The target was a squalene cyclase C-terminal domain-containing protein from Verrucomicrobiales.

Target sequence: MKAALEWLGNNYTVDENPGMGAEGLFYYYHTMAKALATAGIDQLKTKSGAVNWTAELSHKLIILQNSDGSWANTVSGRWMESDPVLVTAYTVLALEQVYRAMK

Starting minibinder: QTLLERAARRQEEYARSRRSGSSSLRRFLRRLIEDAFRRHERLRAENGGRDPEYVDELAREVRIAIRRLQ

Structure prediction before any mutation:
């Protein structure tokens, strides 16, 4: 847990899976949200300052939503992320963590 | 276009909910999560219940998460 949070503070972004571009992007969103919410973090300290990760992640996921209400990785199919069943599930889980972390 | 109009409406509703306070934003996100869950379940139903095990595992986690919203 501590190592993952330290890594996130140094690598946080919602624009890619850090170091991997679009590969595994939605898995990253899911695992990042779970880690930050479980740790009780509202403002994550990053290299560029403190960020409100719940606002940034939810906004990004809203932008990425397909017209039919699903999500899928349209850039990379690695780790099965071209499958909207999988990616929509990851997105539900990420947003539920956002919801729980907000007050 | 229609897709652009829907995206713009979602963005506008999100922004308005954020300006209106945390209660409004939470209600917006709750509806979004519930709609996303229904979409996920519809996609699974289109596979006729023949999803791979990794999908079934995530579906169980999704159902647990949805229950926590209530």
């Amino acid at each position: 847990m501590k190592a993952a949070l330290e890594w996130l503070g140094n690598n946080y972004t919602v624009d890619e899976n850090p170091g991997m571009g679009a590969e595994g992007l939605f898995y990253y969103y899911h695992t990042m949200a779970k880690a930050l919410a479980t740790a009780g973090i509202d403002q994550l300290k990053t290299k560029s300052g403190a960020v409100n990760w719940t606002a940034e992640l939810s906004h990004k996921l809203i932008i990425l939503q397909n017209s039919d209400g699903s999500w899928a990785n349209t850039v990379s199919g690695r780790w099965m992320e071209s499958d909207p069943v999988l990616v929509t599930a990851y997105t539900v889980l990420a947003l539920e963590q956002v919801y729980r972390a907000m007050k | 276009q229609t897709l652009l109009e829907r995206a713009a409406r979602r963005q506008e509703e999100y922004a308005r909910s954020r300006r209106s306070g945390s209660s409004s934003l939470r209600r917006f996100l709750r509806r979004l999560i519930e709609d996303a869950f229904r979409r996920h379940e519809r996609l699974r139903a289109e596979n006729g219940g023949r999803d791979p095990e990794y999908v079934d595992e995530l579906a169980r986690e999704v159902r647990i998460a949805i229950r926590r919203l209530q």

Every structure here was a computer model, and every binding outcome was predicted from those models rather than measured.

The first trial made the mutation L32Y in the binder's second helix, where Leu32 lay against the target's Ile62 and Leu95. Predicted affinity showed no real departure from the starting design, which remained the running best. The tyrosine kept those neighbours, reached Trp71 and hydrogen-bonded to Gln65. There seemed to be room for a ring, but the extra contacts brought no evident benefit.

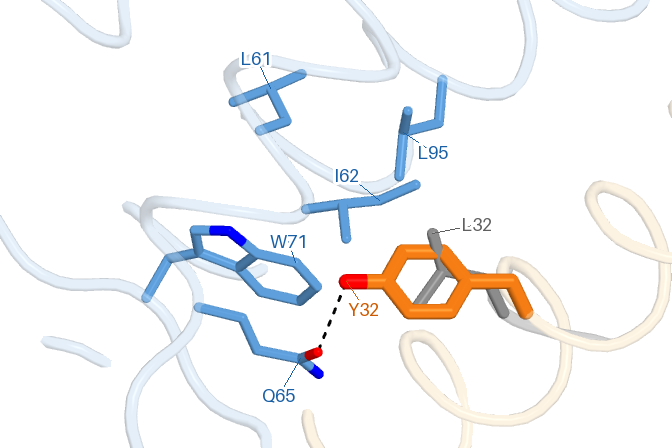
L32Y beside the target's Ile62, Gln65, Trp71 and Leu95, with the old side chain in gray, the new one in orange and target residues in blue. Dashes in these pictures mark polar contacts in a single prediction; some don't hold up in repeat predictions, and the text doesn't count them.

Trial 2 combined R39Q, E61Q and L69V. In the second helix, Arg39 lay along the target's loop from Asp68 to Ser70 and formed a salt bridge with Asp68. In the third, Glu61 touched the target's Leu93, and Leu69 its Glu96 and Tyr99. Under this variant, the interaction was predicted to be essentially unaffected. Gln39 hydrogen-bonded to both the backbone and side chain of Asp68, and the other replacements kept their partners. A neutral polar group could apparently stand in for the salt bridge.

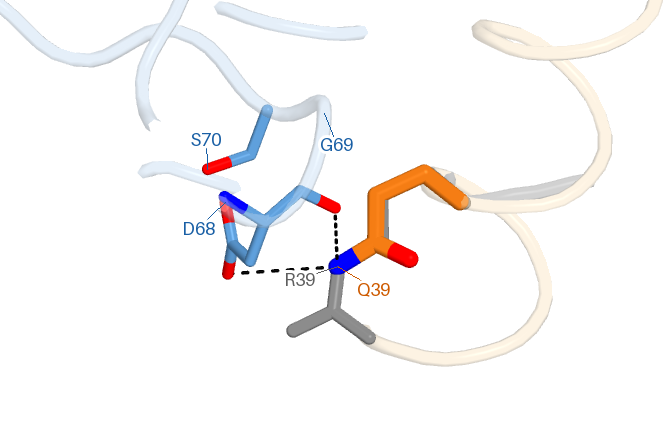
R39Q with the target's Asp68, Gly69 and Ser70.

Trial 3 brought R18K, A36L and Y54F, one in each helix. Arg18 grazed the target's Ala55, Ala36 sat against its Trp71, and Tyr54 rested on its Met80 and Leu86. Against the running best, the variant lost heavily on predicted affinity. No reliable bound arrangement emerged, so there were no new contacts to read. Leucine may have been too bulky for the space beside Trp71, though the three mutations could not be separated.

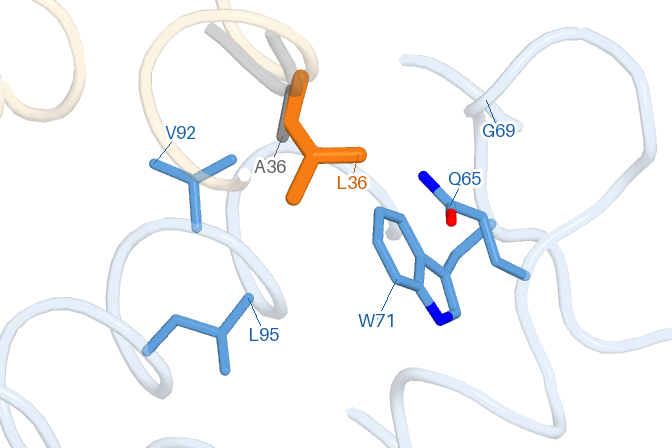
A36L among the target's Gln65, Gly69, Trp71, Val92 and Leu95.

Trial 4 made A8S and S20A in the first helix and R60T in the third. None of the original residues had a lasting contact with the target. The short version was likely no change in modelled binding. The replacements also stayed clear of the target, which probably explained the tolerance.

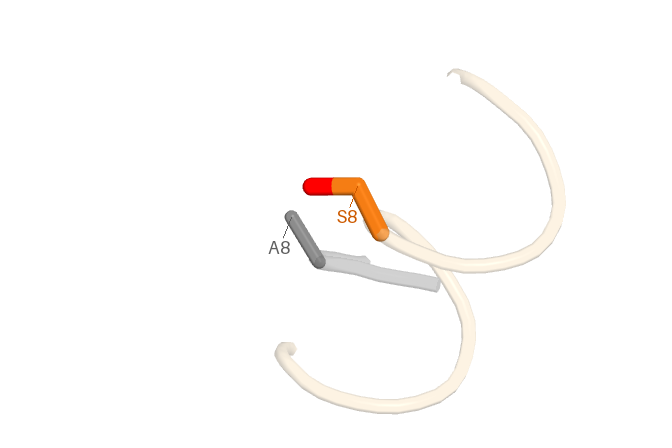
A8S, with no target residue near enough to be drawn.

Trial 5 was L3N, near the start of the first helix, where Leu3 leaned on the target's Ser67. With this mutation, the binder was expected to bind about equally well. Asparagine only brushed Ser67, suggesting that a greasy side chain had contributed little against this polar loop.

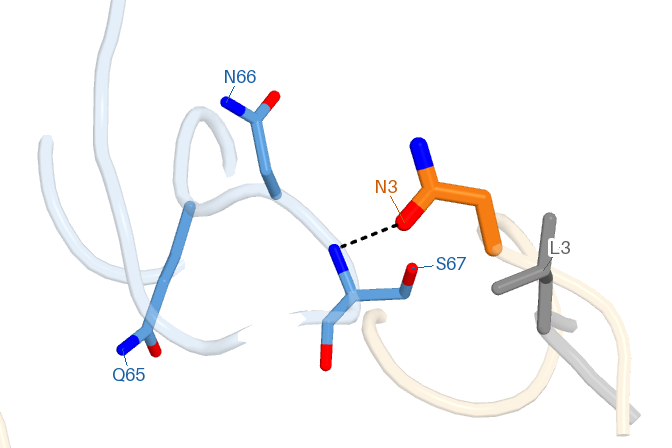
L3N near the target's Gln65, Asn66 and Ser67.

Trial 6 shortened a side chain in the second helix with I33V. Ile33 had nestled against the target's Leu95 and Tyr99. Computed affinity stayed level with the running best. Valine kept Leu95 and touched Glu96 in place of Tyr99, while the binder's Ile66 met the target's Val92. A smaller branched hydrophobe seemed sufficient.

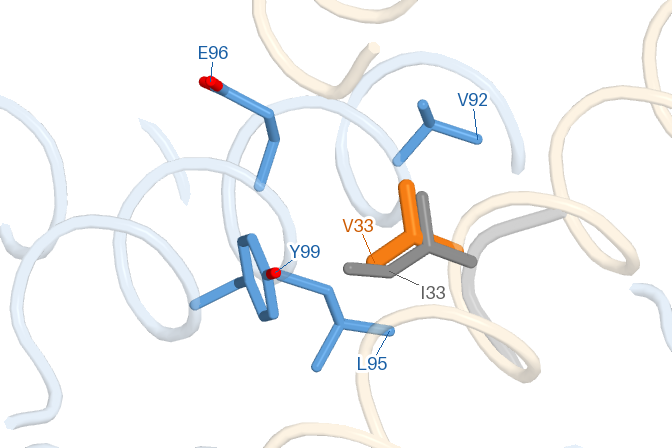
I33V with the target's Val92, Leu95, Glu96 and Tyr99.

Trial 7 joined N47P, at the end of the second helix, to E61D and L69R in the third. Asn47 skimmed the target's Val85, Glu61 met its Leu93, and Leu69 lay on its Glu96 and Tyr99. Under this variant, the modelled interaction was strongly disfavoured. Arg69 made a salt bridge with Glu96 and still touched Tyr99, but Asp61 hardly reached Leu93, Pro47 had no lasting contact, and the binder's Leu43 left the target's Val85. Proline, lacking a backbone amide hydrogen, may have distorted the helix end, and thinner cover on Leu93 may have added to the cost. No single cause was isolated.

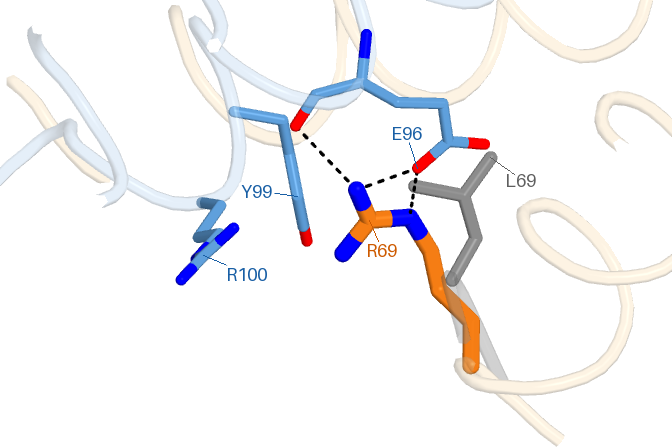
L69R with the target's Glu96, Tyr99 and Arg100.

Trial 8 was A65V in the third helix, where Ala65 faced the target's Glu96. Against the running best, it tied on predicted affinity. Valine retained Glu96 and added Leu93, so the site appeared to accept a little more bulk without rewarding it.

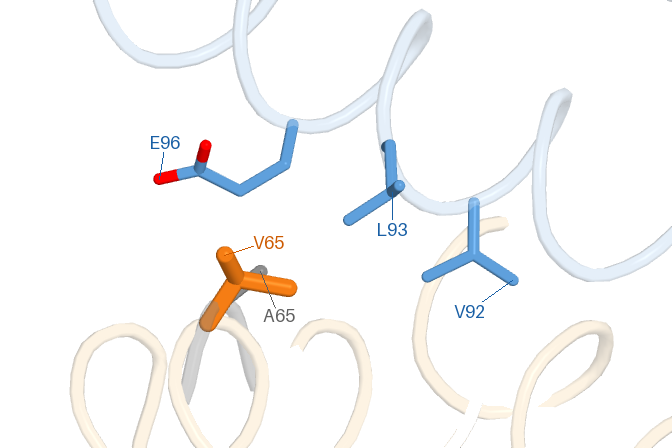
A65V with the target's Val92, Leu93 and Glu96.

Trial 9 made R6K in the first helix, where Arg6 just grazed the target's Ser67. In short, the models suggested no change in binding. Lysine kept the positive charge and the same faint contact, so little had probably altered.

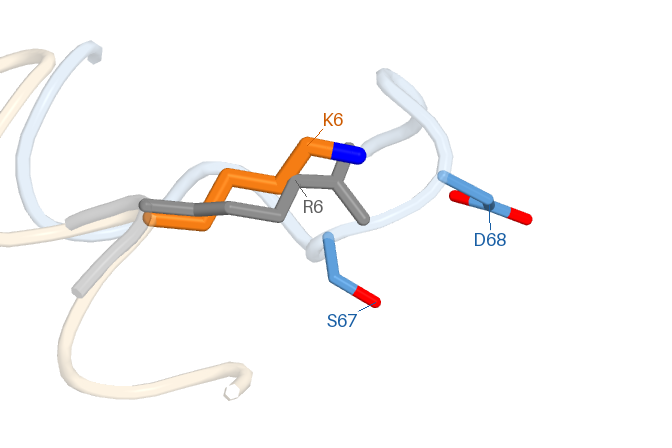
R6K near the target's Ser67 and Asp68.

Trial 10 removed a negative charge from the second helix with D35N. Asp35 had no persistent partner on the target. Once this mutation was made, the binder was predicted to bind about as well as before. Asparagine found no partner either, and the charge seemed unimportant there.

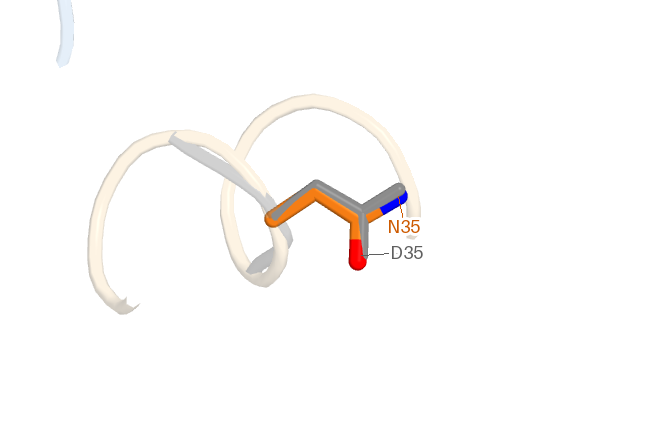
D35N, with no target residue close enough to appear.

Trial 11 reversed a charge in the third helix with R68D. The binder's Arg68 sat near the target's Arg100, positive beside positive. The predicted affinity did not depart from the running best. Aspartate turned that pairing into a salt bridge, so the contacts alone did not explain the result. Water may have screened both the repulsion and the attraction.

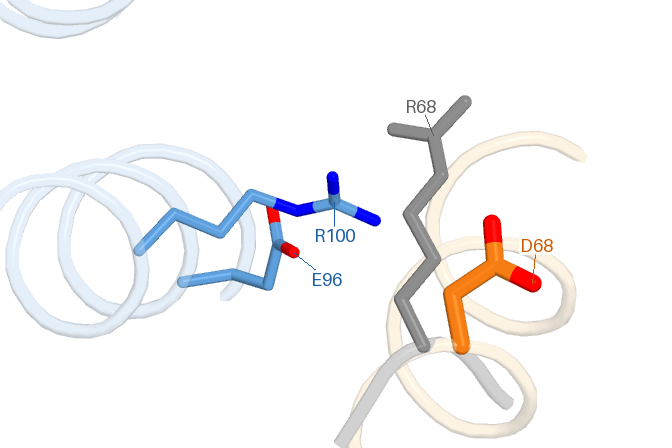
R68D with the target's Glu96 and Arg100.

Trial 12 combined Q11N in the first helix with F37L and R39S in the second. Gln11 lightly touched the target's Ile62 and Ile63, Phe37 brushed its Val92, and Arg39 held its Asp68 loop. Under this variant, the interaction was predicted to be disfavoured. Asn11 hydrogen-bonded to the target's His59, and Leu37 still skimmed Val92. Ser39 bonded to the loop's backbone but no longer lay against Asp68 or Ser70, although the binder's Arg42 took over the salt bridge. Since glutamine had been tolerated at position 39, lost reach was a likelier explanation than lost charge, but the other mutations may have contributed.

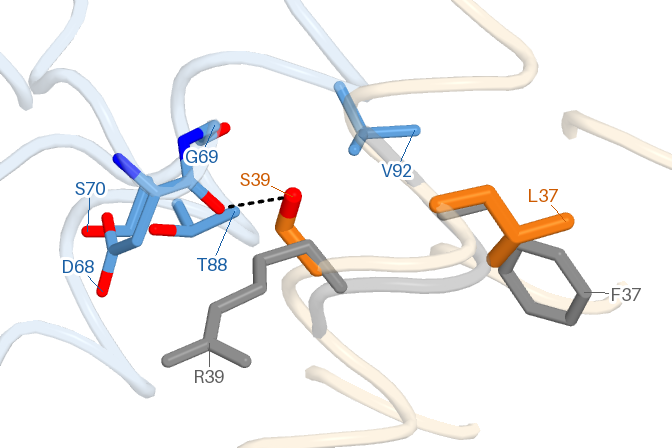
R39S and F37L with the target's Asp68, Gly69, Ser70, Thr88 and Val92.

Trial 13 made Q11R alone, again replacing the first-helix glutamine that brushed the target's Ile62 and Ile63. Against the running best, this variant won on predicted affinity, and it was carried forward. Arg11 hydrogen-bonded to the backbone of Ile63, near the end of a target helix. Carbonyls at helix ends often lack partners, and arginine's long, positive side chain was probably well suited to reaching one.

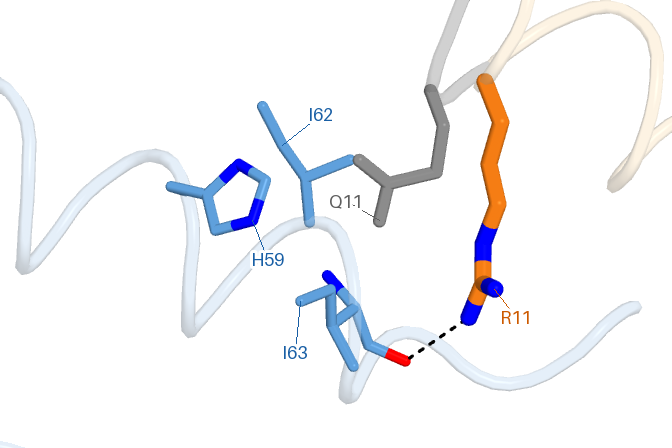
Q11R with the target's His59, Ile62 and Ile63.

Trial 14 added Y14F, S22R and L58A to that design, one in each helix. Tyr14 lay on the target's His59 and Ile62 and hydrogen-bonded to His59. Ser22 barely reached the target's Lys103, and Leu58 sat among its Leu86, Ala89, Tyr90 and Leu93. The short version was likely no change in computed binding, and the running best stood. Phe14 kept its packing but lost the hydrogen bond, and Ala58 gave up most of leucine's contact. Arg22 formed a salt bridge with the target's Asp42, lay against Met102 and bonded to its backbone. Gains and losses may have cancelled.

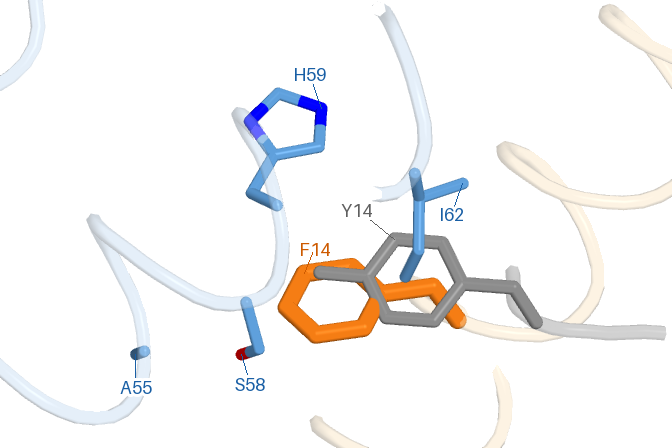
Y14F with the target's Ala55, Ser58, His59 and Ile62.

Trial 15 paired S22R and L58A with Y54I. As before, Ser22 grazed the target's Lys103 and Leu58 met the patch around its Ala89, while Tyr54, early in the third helix, rested on its Met80 and Leu86. With these mutations, the binder was expected to bind better, and all three entered the running best. Arg22 again engaged Asp42 and Met102, Ile54 kept Leu86, and Ala58 touched only lightly. The binder's Pro52 and Val55 now met the target's Met80 and Val85, respectively, so smaller side chains may have let this region settle differently. The contrast with trial 14 pointed to keeping Tyr14, introducing Ile54, or both, without singling out a mutation.

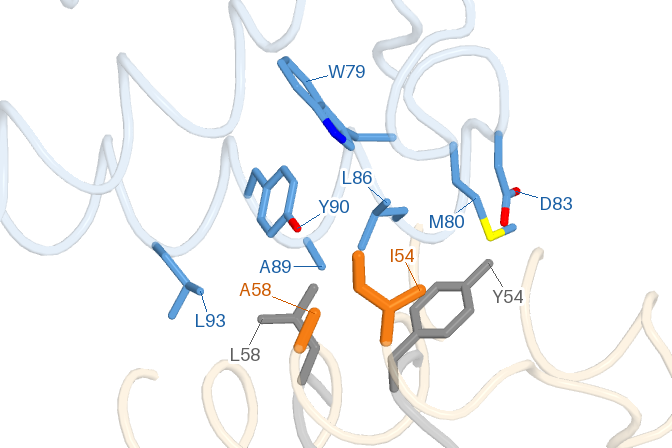
L58A and Y54I with the target's Trp79, Met80, Asp83, Leu86, Ala89, Tyr90 and Leu93.

Trial 16 changed three leucines in the second helix through L25Y, L29E and L32M. Leu25 touched the target's Met102, Leu29 its Ser58 and Met102, and Leu32 its Ile62 and Leu95. Predicted affinity showed a steep decline from the running best, and the modelling gave no dependable complex. Glutamate at position 29 was a plausible culprit, since burying a charge in a largely hydrophobic contact is costly, but the mutations were only tested together.

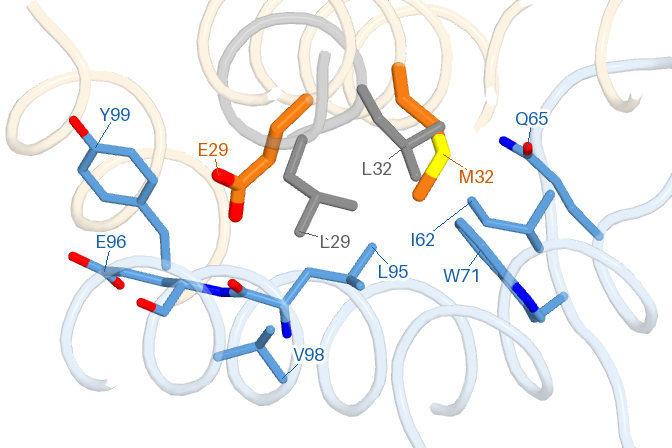
L32M and L29E with the target's Ile62, Gln65, Trp71, Leu95, Glu96, Val98 and Tyr99.

The best design overall came from trial 15 and carried Q11R, S22R, Y54I and L58A. Its interface was modelled with confidence, and it was predicted to bind far better than the starting design.

Final sequence: QTLLERAARRREEYARSRRSGRSSLRRFLRRLIEDAFRRHERLRAENGGRDPEIVDEAAREVRIAIRRLQ

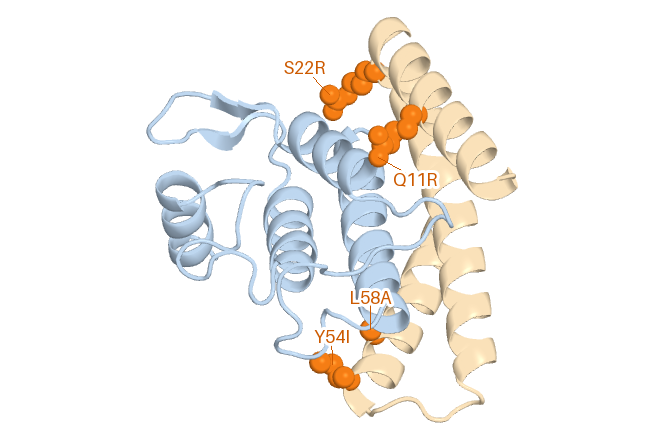
The whole final complex, with the target in pale blue, the binder in pale orange and side chains that differ from the start as orange spheres.

So what did this target want? The predictions favoured a hydrophobic face on the binder's second helix, with Leu25, Leu29, Leu32 and Ile33 covering the target's Ile62, Leu95, Tyr99 and Met102, and a small Ala36 against Trp71. Tyrosine at 32 and valine at 33 were tolerated. In the third helix, the favoured combination put modest hydrophobes, Ile54, Val55 and Val62, along the target's surface from Val85 to Leu93, with alanine at 58. The binder's Arg26 on Tyr99 and His40 on Val85 persisted from start to finish but were never tested.

Around that core, the predictions favoured long polar side chains able to reach the target's backbone: arginine at 11 for Ile63, which had the clearest individual support, arginine at 22 for Met102 and the nearby Asp42, and arginine or glutamine at 39 for Asp68. The best design also kept Tyr14 bonded to the target's His59. The models argued, though only through combined mutations, against charge at 29, bulk at 36, a short side chain at 39 and proline at 47. Changes away from the interface made little difference, and an added salt bridge was not by itself enough to improve predicted binding.